Nanobody swaps against a DUF4176 domain-containing protein

Target, a DUF4176 domain-containing protein from unclassified Sarcina: MGNRMRFHGLLPIGSVVRIGDVKKRLLIIGRVQRKAGEEDLHDYCSVPFPEGYLDGDHLIFHDHSDITYICRVGYINDAEMDLQRRLEAFLQEKKG

Starting nanobody, numbered sequentially rather than by an antibody scheme: QVQLVESGGGLVQAGGSLRLSCAASGFTFKGNGMRWYRQAPGKEREWVAAISSVGGETYYADSVKGRFTISRDNAKNTVYLQMNSLKPEDTAVYYCNVRVLSEDLIMSSYWGQGTQVTVSA

The predicted pose of the binder on its target:
């Protein structure tokens, strides 16, 4: 059962971060994602940077509270801001 | 190896307070966010609070916001949950949790054994 928090202002996809004490960088490719076989939603789904998507077994599901360093913030435009509003509305309709 | 040991649970009357502690070892405490969950009889485990690894940002479930405070002491590798204005619906086993990313990029979740909190009317 993973950690799940209500989060406002999630990092955009394309952001590069580190989590925990691991030096390997991760690329955020999804927000508000559930790992297969788990009920908890996670703030982010990431892949190794710079390798990128390898397969489903190499996806890393993590939360904003796990981020220890933001290497780069992804591209933000009006479309991204619209999506953030829709994701927040979606989370308001769900428990949790 | 990662170990989490909760303590501080007990029986308390409604309106009372308790402070839970979670002693952590086997990982870099300062570099990891810490979480409290609870599980009431007959219900699924639910998230209660989280504190970030860096900066000490805190997050709370709506049901406990304003009543519970999560904190950490990085020198003691300990996370706390101060629970005030307790209600019978807060009765549950409270669990400390950490998720740790390994060097080979495996994300693992670790749990303590839990501490019972019982709030009587």
């Amino acid at each position: 059962m993973g950690n799940r928090m209500r989060f406002h202002g999630l990092l955009p996809i394309g952001s590069v971060v580190r989590i925990g004490d691991v030096k390997k960088r991760l690329l955020i490719i999804g927000r508000v994602q559930r790992k297969a076989g788990e009920e908890d939603l996670h703030d982010y789904c990431s892949v190794p940077f710079p390798e990128g998507y390898l397969d489903g077994d190499h996806l890393i599901f993590h939360d904003h509270s796990d981020i220890t360093y933001i290497c780069r913030v992804g591209y933000i435009n009006d479309a991204e801001m619209d999506l953030q509003r829709r994701l927040e509305a979606f989370l308001q309709e769900k428990k949790g | 190896q990662v170990q989490l040991v909760e303590s501080g649970g007990g029986l308390v009357q409604a309106g009372g307070s308790l402070r839970l502690s979670c002693a952590a070892s086997g990982f870099t405490f300062k570099g990891n966010g810490m979480r409290w969950y609870r599980q009431a009889p007959g219900k699924e485990r639910e998230w209660v609070a989280a504190i970030s690894s860096v900066g000490g940002e805190t997050y709370y479930a709506d049901s406990v916001k304003g009543r519970f405070t999560i904190s950490r002491d990085n020198a003691k590798n300990t996370v706390y949950l101060q629970m005030n204005s307790l209600k019978p619906e807060d009765t549950a086993v409270y669990y400390c949790n950490v998720r740790v990313l390994s060097e080979d990029l495996i994300m693992s979740s670790y749990w303590g054994q839990g501490t019972q909190v019982t709030v009587s009317a």

Nothing here is measured; all structures and outcomes are computed predictions.

1. The swap p.Thr28His changes a CDR1 threonine that hydrogen-bonds to target Asp21 and rests against it. So edited, the binder is predicted to bind about as strongly as the template (the best design so far, here the starting one). His28 still touches Asp21 but loses the hydrogen bond, which suggests that bond matters little. The template stays.

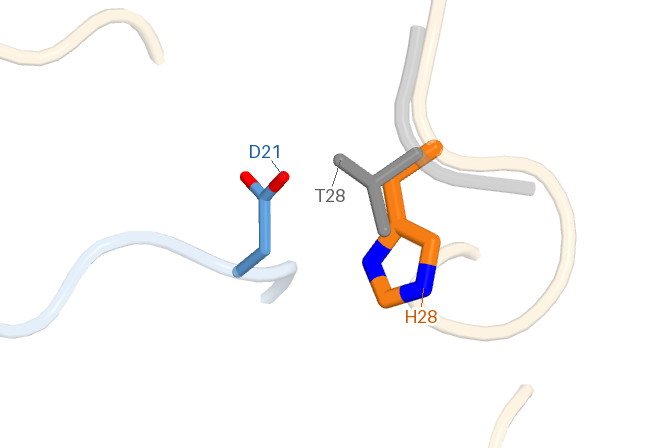
p.Thr28His beside target Asp21, with the old side chain gray, the new one orange and target residues blue. The close-ups each come from a single predicted structure, whose polar contacts are dashed; the description keeps to bonds found in a majority of the models.

2. In p.Arg35Leu + p.Tyr59Trp, the old CDR1 arginine forms a salt bridge with target Asp66, and the CDR2 tyrosine lies against target Met5. The predicted outcome is a large loss of affinity. No reliable binding geometry emerges. Leucine cannot pair with a carboxylate, a plausible cause, although the bulkier tryptophan may contribute.

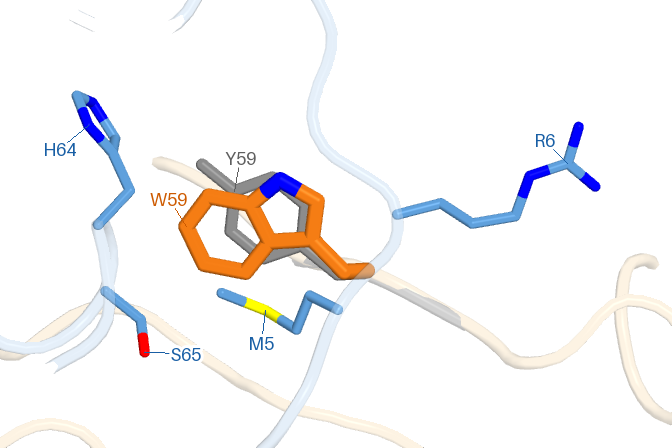
p.Tyr59Trp laid onto the template's pose, near target Met5, Arg6, His64 and Ser65.

3. The swap p.Met107Lys replaces a CDR3 methionine nestled against target Ile19 and His62. Carrying it, the nanobody is expected to be a far weaker binder than the template. Its placement becomes uncertain. Lysine has a similar reach, so the likely cost is burying a charge against nonpolar Ile19.

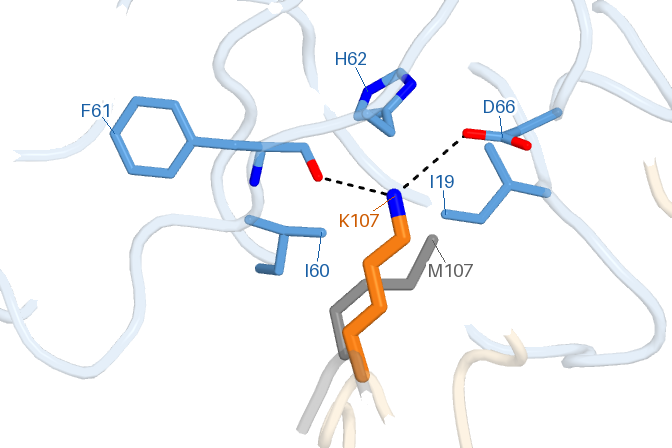
p.Met107Lys among target Ile19, Ile60, Phe61 and His62.

4. In p.Gly31Thr + p.Ser52Lys, the CDR1 glycine grazes target Gly20, Asp21 and Thr68, while the CDR2 serine sits against target Ser65. The mutant's modelled binding is judged much worse than the template's. Its contacts cannot be assigned. Both swaps add bulk close to the target, so either could crowd the interface.

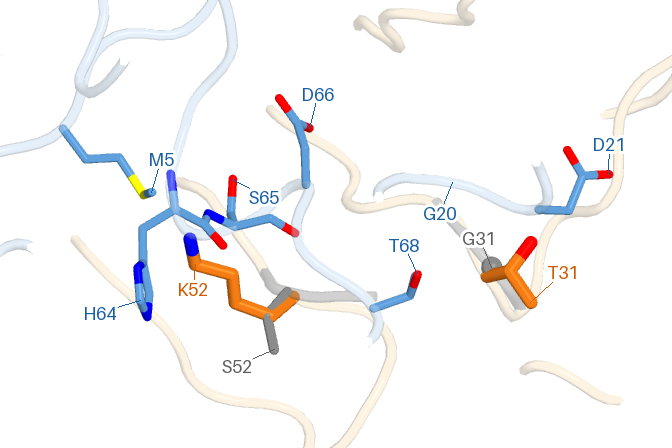
p.Gly31Thr + p.Ser52Lys laid onto the template's pose, near target Gly20, Asp21, Ser65 and Thr68.

5. The swap p.Ser102Val alters a CDR3 serine that only brushes target Val22. In predicted binding, it makes the nanobody far inferior to the template. No dependable pose results, and such a faint original contact does not explain a loss this large.

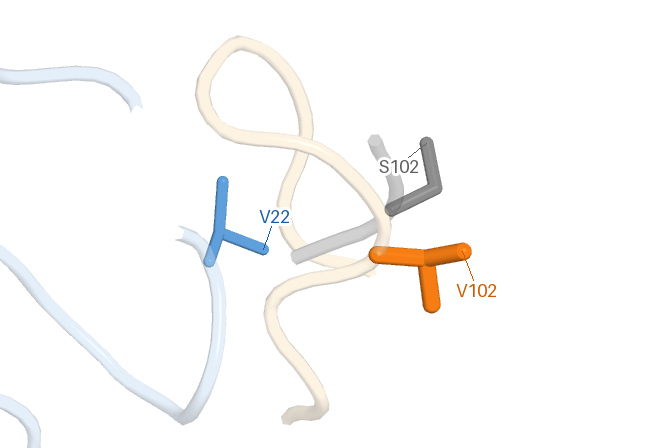
p.Ser102Val laid onto the template's pose, beside target Val22.

6. The mutant p.Arg35Trp + p.Leu105Asn replaces the arginine paired with target Asp66 and a CDR3 leucine lying on target Lys24 and Pro48. If tested, it should come out far behind the template. The complex is poorly defined. Losing the salt bridge or making a hydrophobic contact polar could each be responsible.

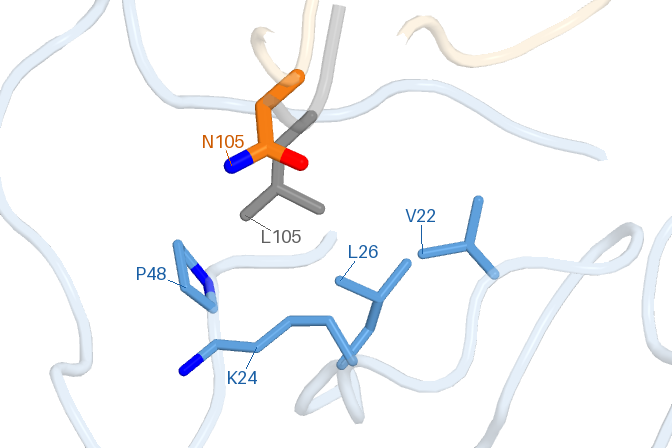
p.Leu105Asn laid onto the template's pose, near target Val22, Lys24, Leu26 and Pro48.

7. In p.Ser53Asp + p.Tyr59Ser, the CDR2 serine shares a backbone-to-backbone hydrogen bond with target Ser65 and also bonds to the backbone of target Ile67; the tyrosine touches target Met5. With these swaps, the binder is expected to bind less strongly. Its position is unresolved. Aspartate may sit badly near backbone carbonyls and target Asp66, but its effect cannot be separated from losing the tyrosine ring.

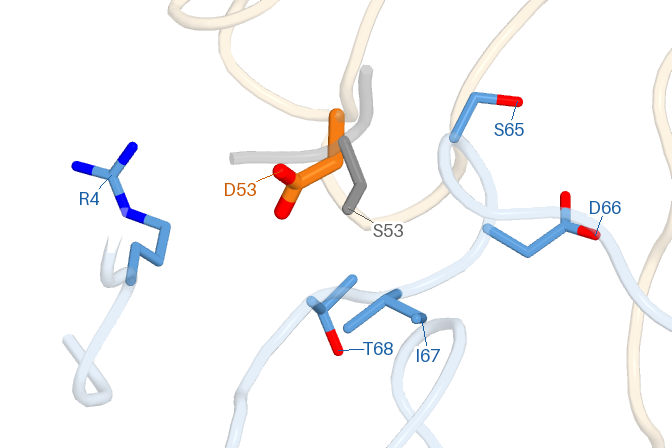
p.Ser53Asp near target Ser65, Asp66, Ile67 and Thr68.

8. The swap p.Ser53Lys changes only that serine, the partner of the target backbone at Ser65 and Ile67. The prediction is a large drop in affinity. No trustworthy arrangement is found. Where two backbones approach this closely, a long, charged side chain probably lacks room.

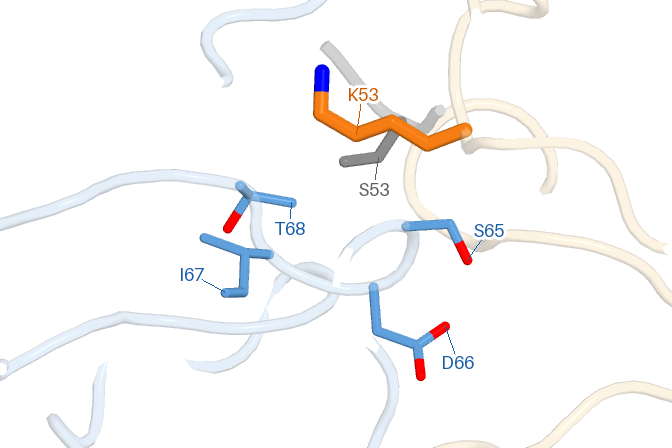
p.Ser53Lys near target Ser65, Asp66, Ile67 and Thr68.

9. The swap p.Gly33Val replaces a CDR1 glycine in faint contact with target Ser65 and Asp66. The resulting nanobody is modelled as a weaker binder than the template. Its contacts are uncertain; branched valine may be too wide for the gap.

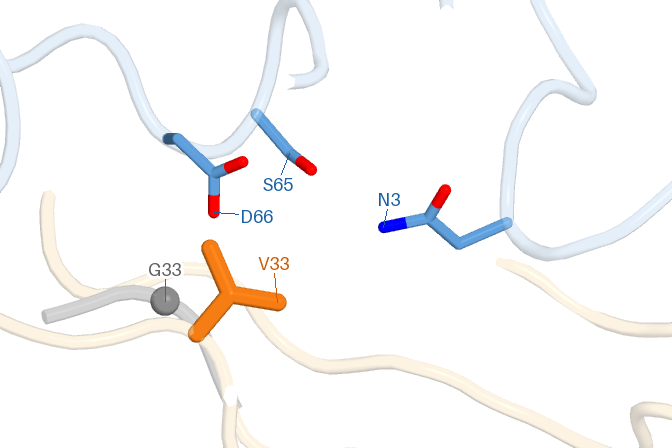
p.Gly33Val near target Asn3, Ser65 and Asp66.

10. The mutant p.Arg35Leu + p.Arg99Ser replaces the partner of target Asp66 and a CDR3 arginine that leans on target His42 and hydrogen-bonds to the backbone of target Phe61. Against the template, its computed binding is judged far worse. It cannot be placed reliably. Every mutant lacking binder Arg35 fares badly, which suggests the salt bridge matters, though each carries a second swap.

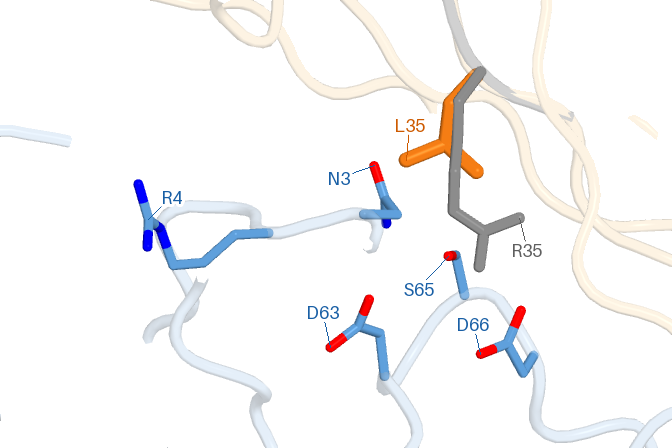
p.Arg35Leu laid onto the template's pose, near target Asp63, Ser65 and Asp66.

11. The swap p.Ser52Gly removes the side chain resting on target Ser65. For predicted binding, this leaves the nanobody on par with the template. Gly52 scarcely reaches Ser65 and the pose shifts, so the serine seems dispensable, perhaps because the binder can resettle. The swap is not kept.

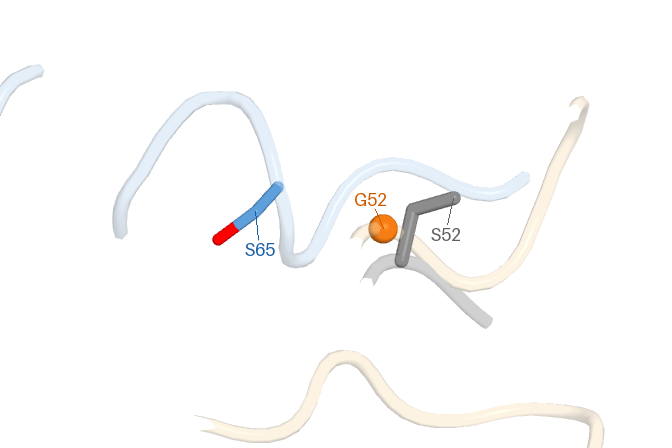
p.Ser52Gly beside target Ser65.

12. In p.Gly31Glu + p.Ala50Phe, the glycine skims target Gly20, Asp21 and Thr68, and the CDR2 alanine just reaches target Asn3. In a test, this mutant should fall behind the template. No clear pose emerges. Glutamate may repel Asp21, or phenylalanine may be too large; neither effect is isolated.

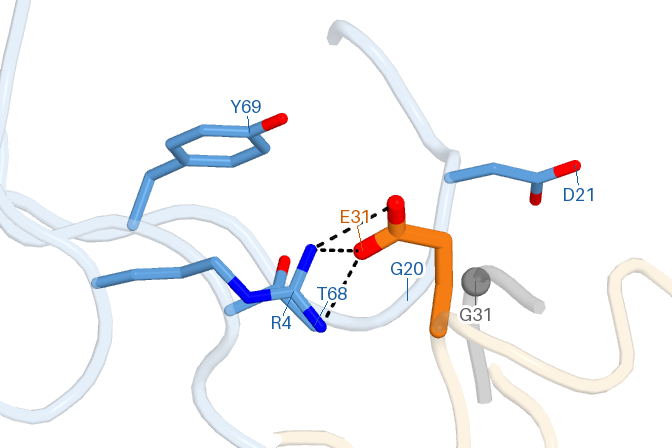
p.Gly31Glu near target Gly20, Asp21, Thr68 and Tyr69.

13. The swap p.Ser53Ala takes the hydroxyl off the serine bonded to the target backbone at Ser65 and Ile67. Edited this way, the binder is predicted to bind more strongly, and it becomes the template. Ala53 keeps the backbone bond to Ser65 and gives up the bond to Ile67. The hydroxyl perhaps did not repay the cost of shedding water. Together with the aspartate and lysine mutants, this points to a small, uncharged side chain here.

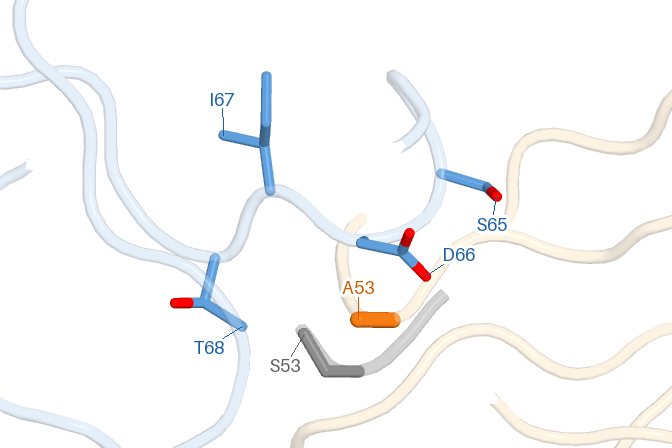
p.Ser53Ala near target Ser65, Asp66, Ile67 and Thr68.

14. The swap p.Glu57His alters a CDR2 glutamate at the edge of target His64. The predicted outcome is a loss of affinity relative to the new template. His57 now lies against target Arg4, so an added contact need not help. The contacts leave the loss unexplained, though a negative charge may suit this basic neighborhood better.

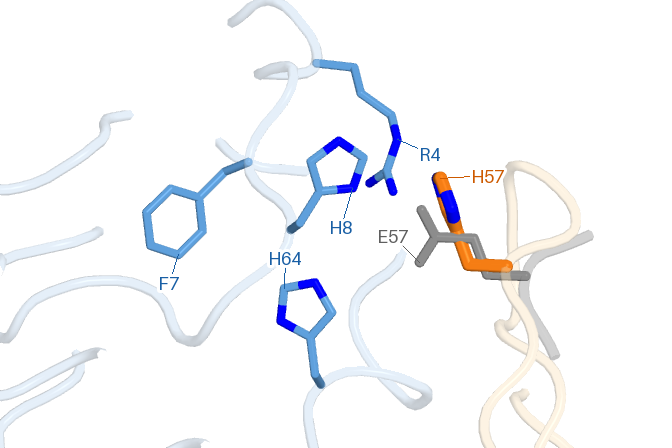
p.Glu57His near target Arg4, Phe7, His8 and His64.

15. In p.Thr28Asn + p.Ser52Thr, the old threonine touches and hydrogen-bonds to target Asp21, and the serine meets target Ser65. Carrying both swaps, the nanobody is predicted to be a weaker binder than the template. The new residues preserve those contacts, but binder Ala53 loses its backbone bond to Ser65. The extra methyl of Thr52 may displace its neighbor, though Asn28 cannot be excluded.

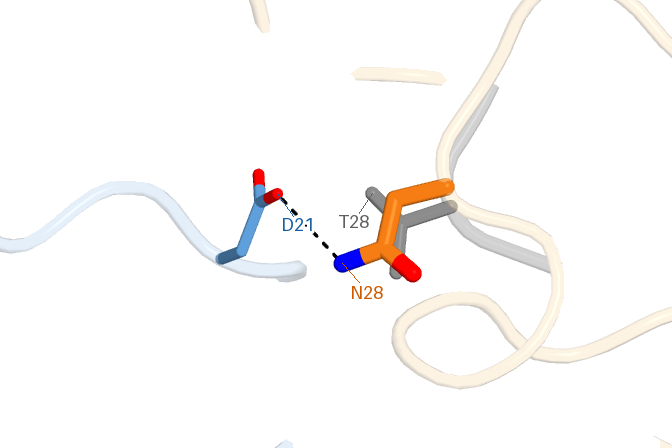
p.Thr28Asn beside target Asp21.

16. The swap p.Gly33Asp replaces the glycine that lightly touches target Ser65 and Asp66. Modelled binding is judged much worse than the template's. The geometry is unreliable. Aspartate probably crowds the site as valine may, while also bringing a negative charge close to Asp66.

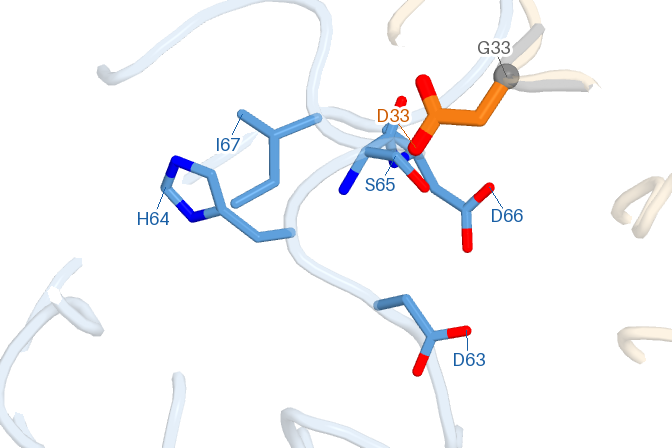
p.Gly33Asp laid onto the template's pose, near target Asp63, Ser65 and Asp66.

17. The swap p.Gly31Ala adds a methyl where the template makes only glancing contact with target Gly20, Asp21, Asp66 and Thr68. In computed binding, this makes the nanobody superior to the template, and the swap is carried forward alongside Ala53. Ala31 fits against Gly20 and Asp21. A methyl likely fills a space too small for threonine or glutamate, and may also stiffen the loop.

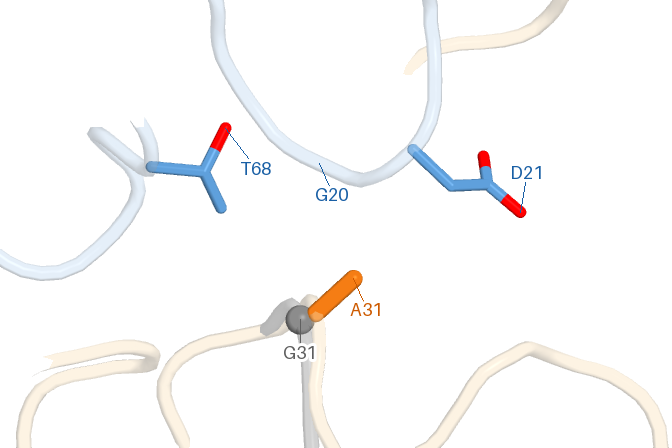
p.Gly31Ala near target Gly20, Asp21 and Thr68.

18. In p.Gly33Ala + p.Glu57Asp, the glycine grazes target Ser65 and Asp66, and the glutamate brushes target Arg6 and His64. If tested, the mutant should come out ahead of the template, so both swaps stay. Ala33 settles against Ser65, while Asp57 retains the negative charge but has no persistent target contact. A methyl may fit where valine and aspartate do not, but either swap could supply the gain.

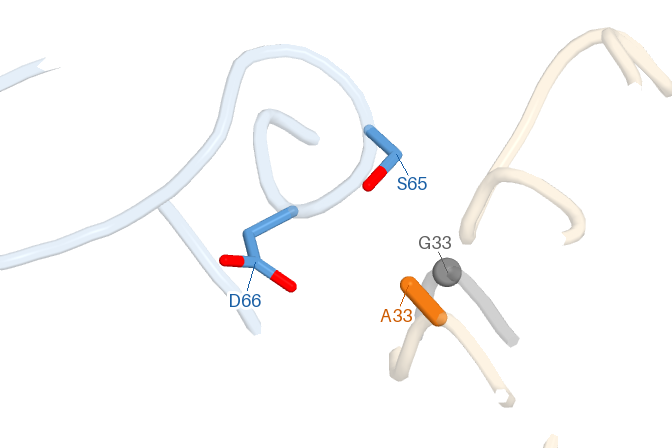
p.Gly33Ala beside target Ser65 and Asp66.

The best design overall carries p.Gly31Ala + p.Gly33Ala + p.Ser53Ala + p.Glu57Asp. It is predicted to bind far better than the starting nanobody, and its interface is modelled with confidence.

Final sequence: QVQLVESGGGLVQAGGSLRLSCAASGFTFKANAMRWYRQAPGKEREWVAAISAVGGDTYYADSVKGRFTISRDNAKNTVYLQMNSLKPEDTAVYYCNVRVLSEDLIMSSYWGQGTQVTVSA

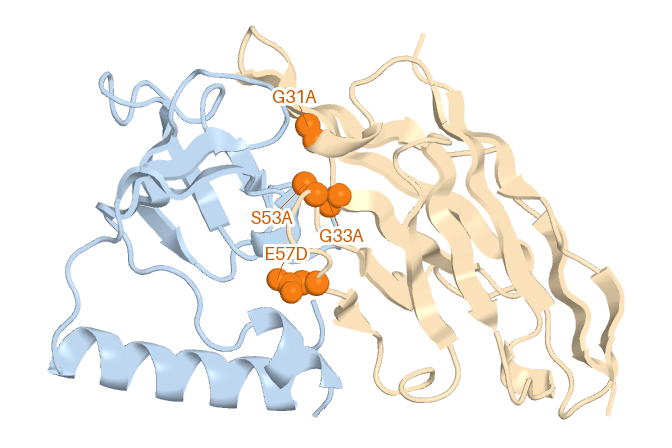
The whole final complex, with the target pale blue, the binder pale orange and side chains that differ from the start as orange spheres.

The predictions favor a binder that meets this target with small side chains in CDR1 and CDR2. Alanine suits position 31, against target Gly20 and Asp21, and position 53, whose backbone bonds to target Ser65. It probably suits position 33 too, although that swap is seen only together with Asp57. Binder Val54 adds a nonpolar contact with target Thr68.

The favored design also keeps two arginines: Arg35, which now bridges both target Asp63 and Asp66, and Arg99, at target His42 and the Phe61 backbone. CDR3 supplies hydrophobic side chains, with Leu101 on target Ile19, Val22 and Ile60, Leu105 on target Lys24 and Pro48, and Met107 on target Ile19 and His62. In the framework, Tyr37 hydrogen-bonds to target Asp40 and Trp47 rests on target Lys95. Binder Glu44 remains near the like-charged target Glu39, a pairing no mutant probes.

Binder positions 28 and 52 tolerate histidine and glycine, respectively, without predicted gain. The predictions disfavor branched or charged residues at 33, lysine at 53 or 107, histidine at 57 and valine at 102. On the weaker evidence of paired swaps, they also argue against going beyond alanine in size at 31, enlarging 50 or 52, and giving up Arg35, Arg99 or Leu105.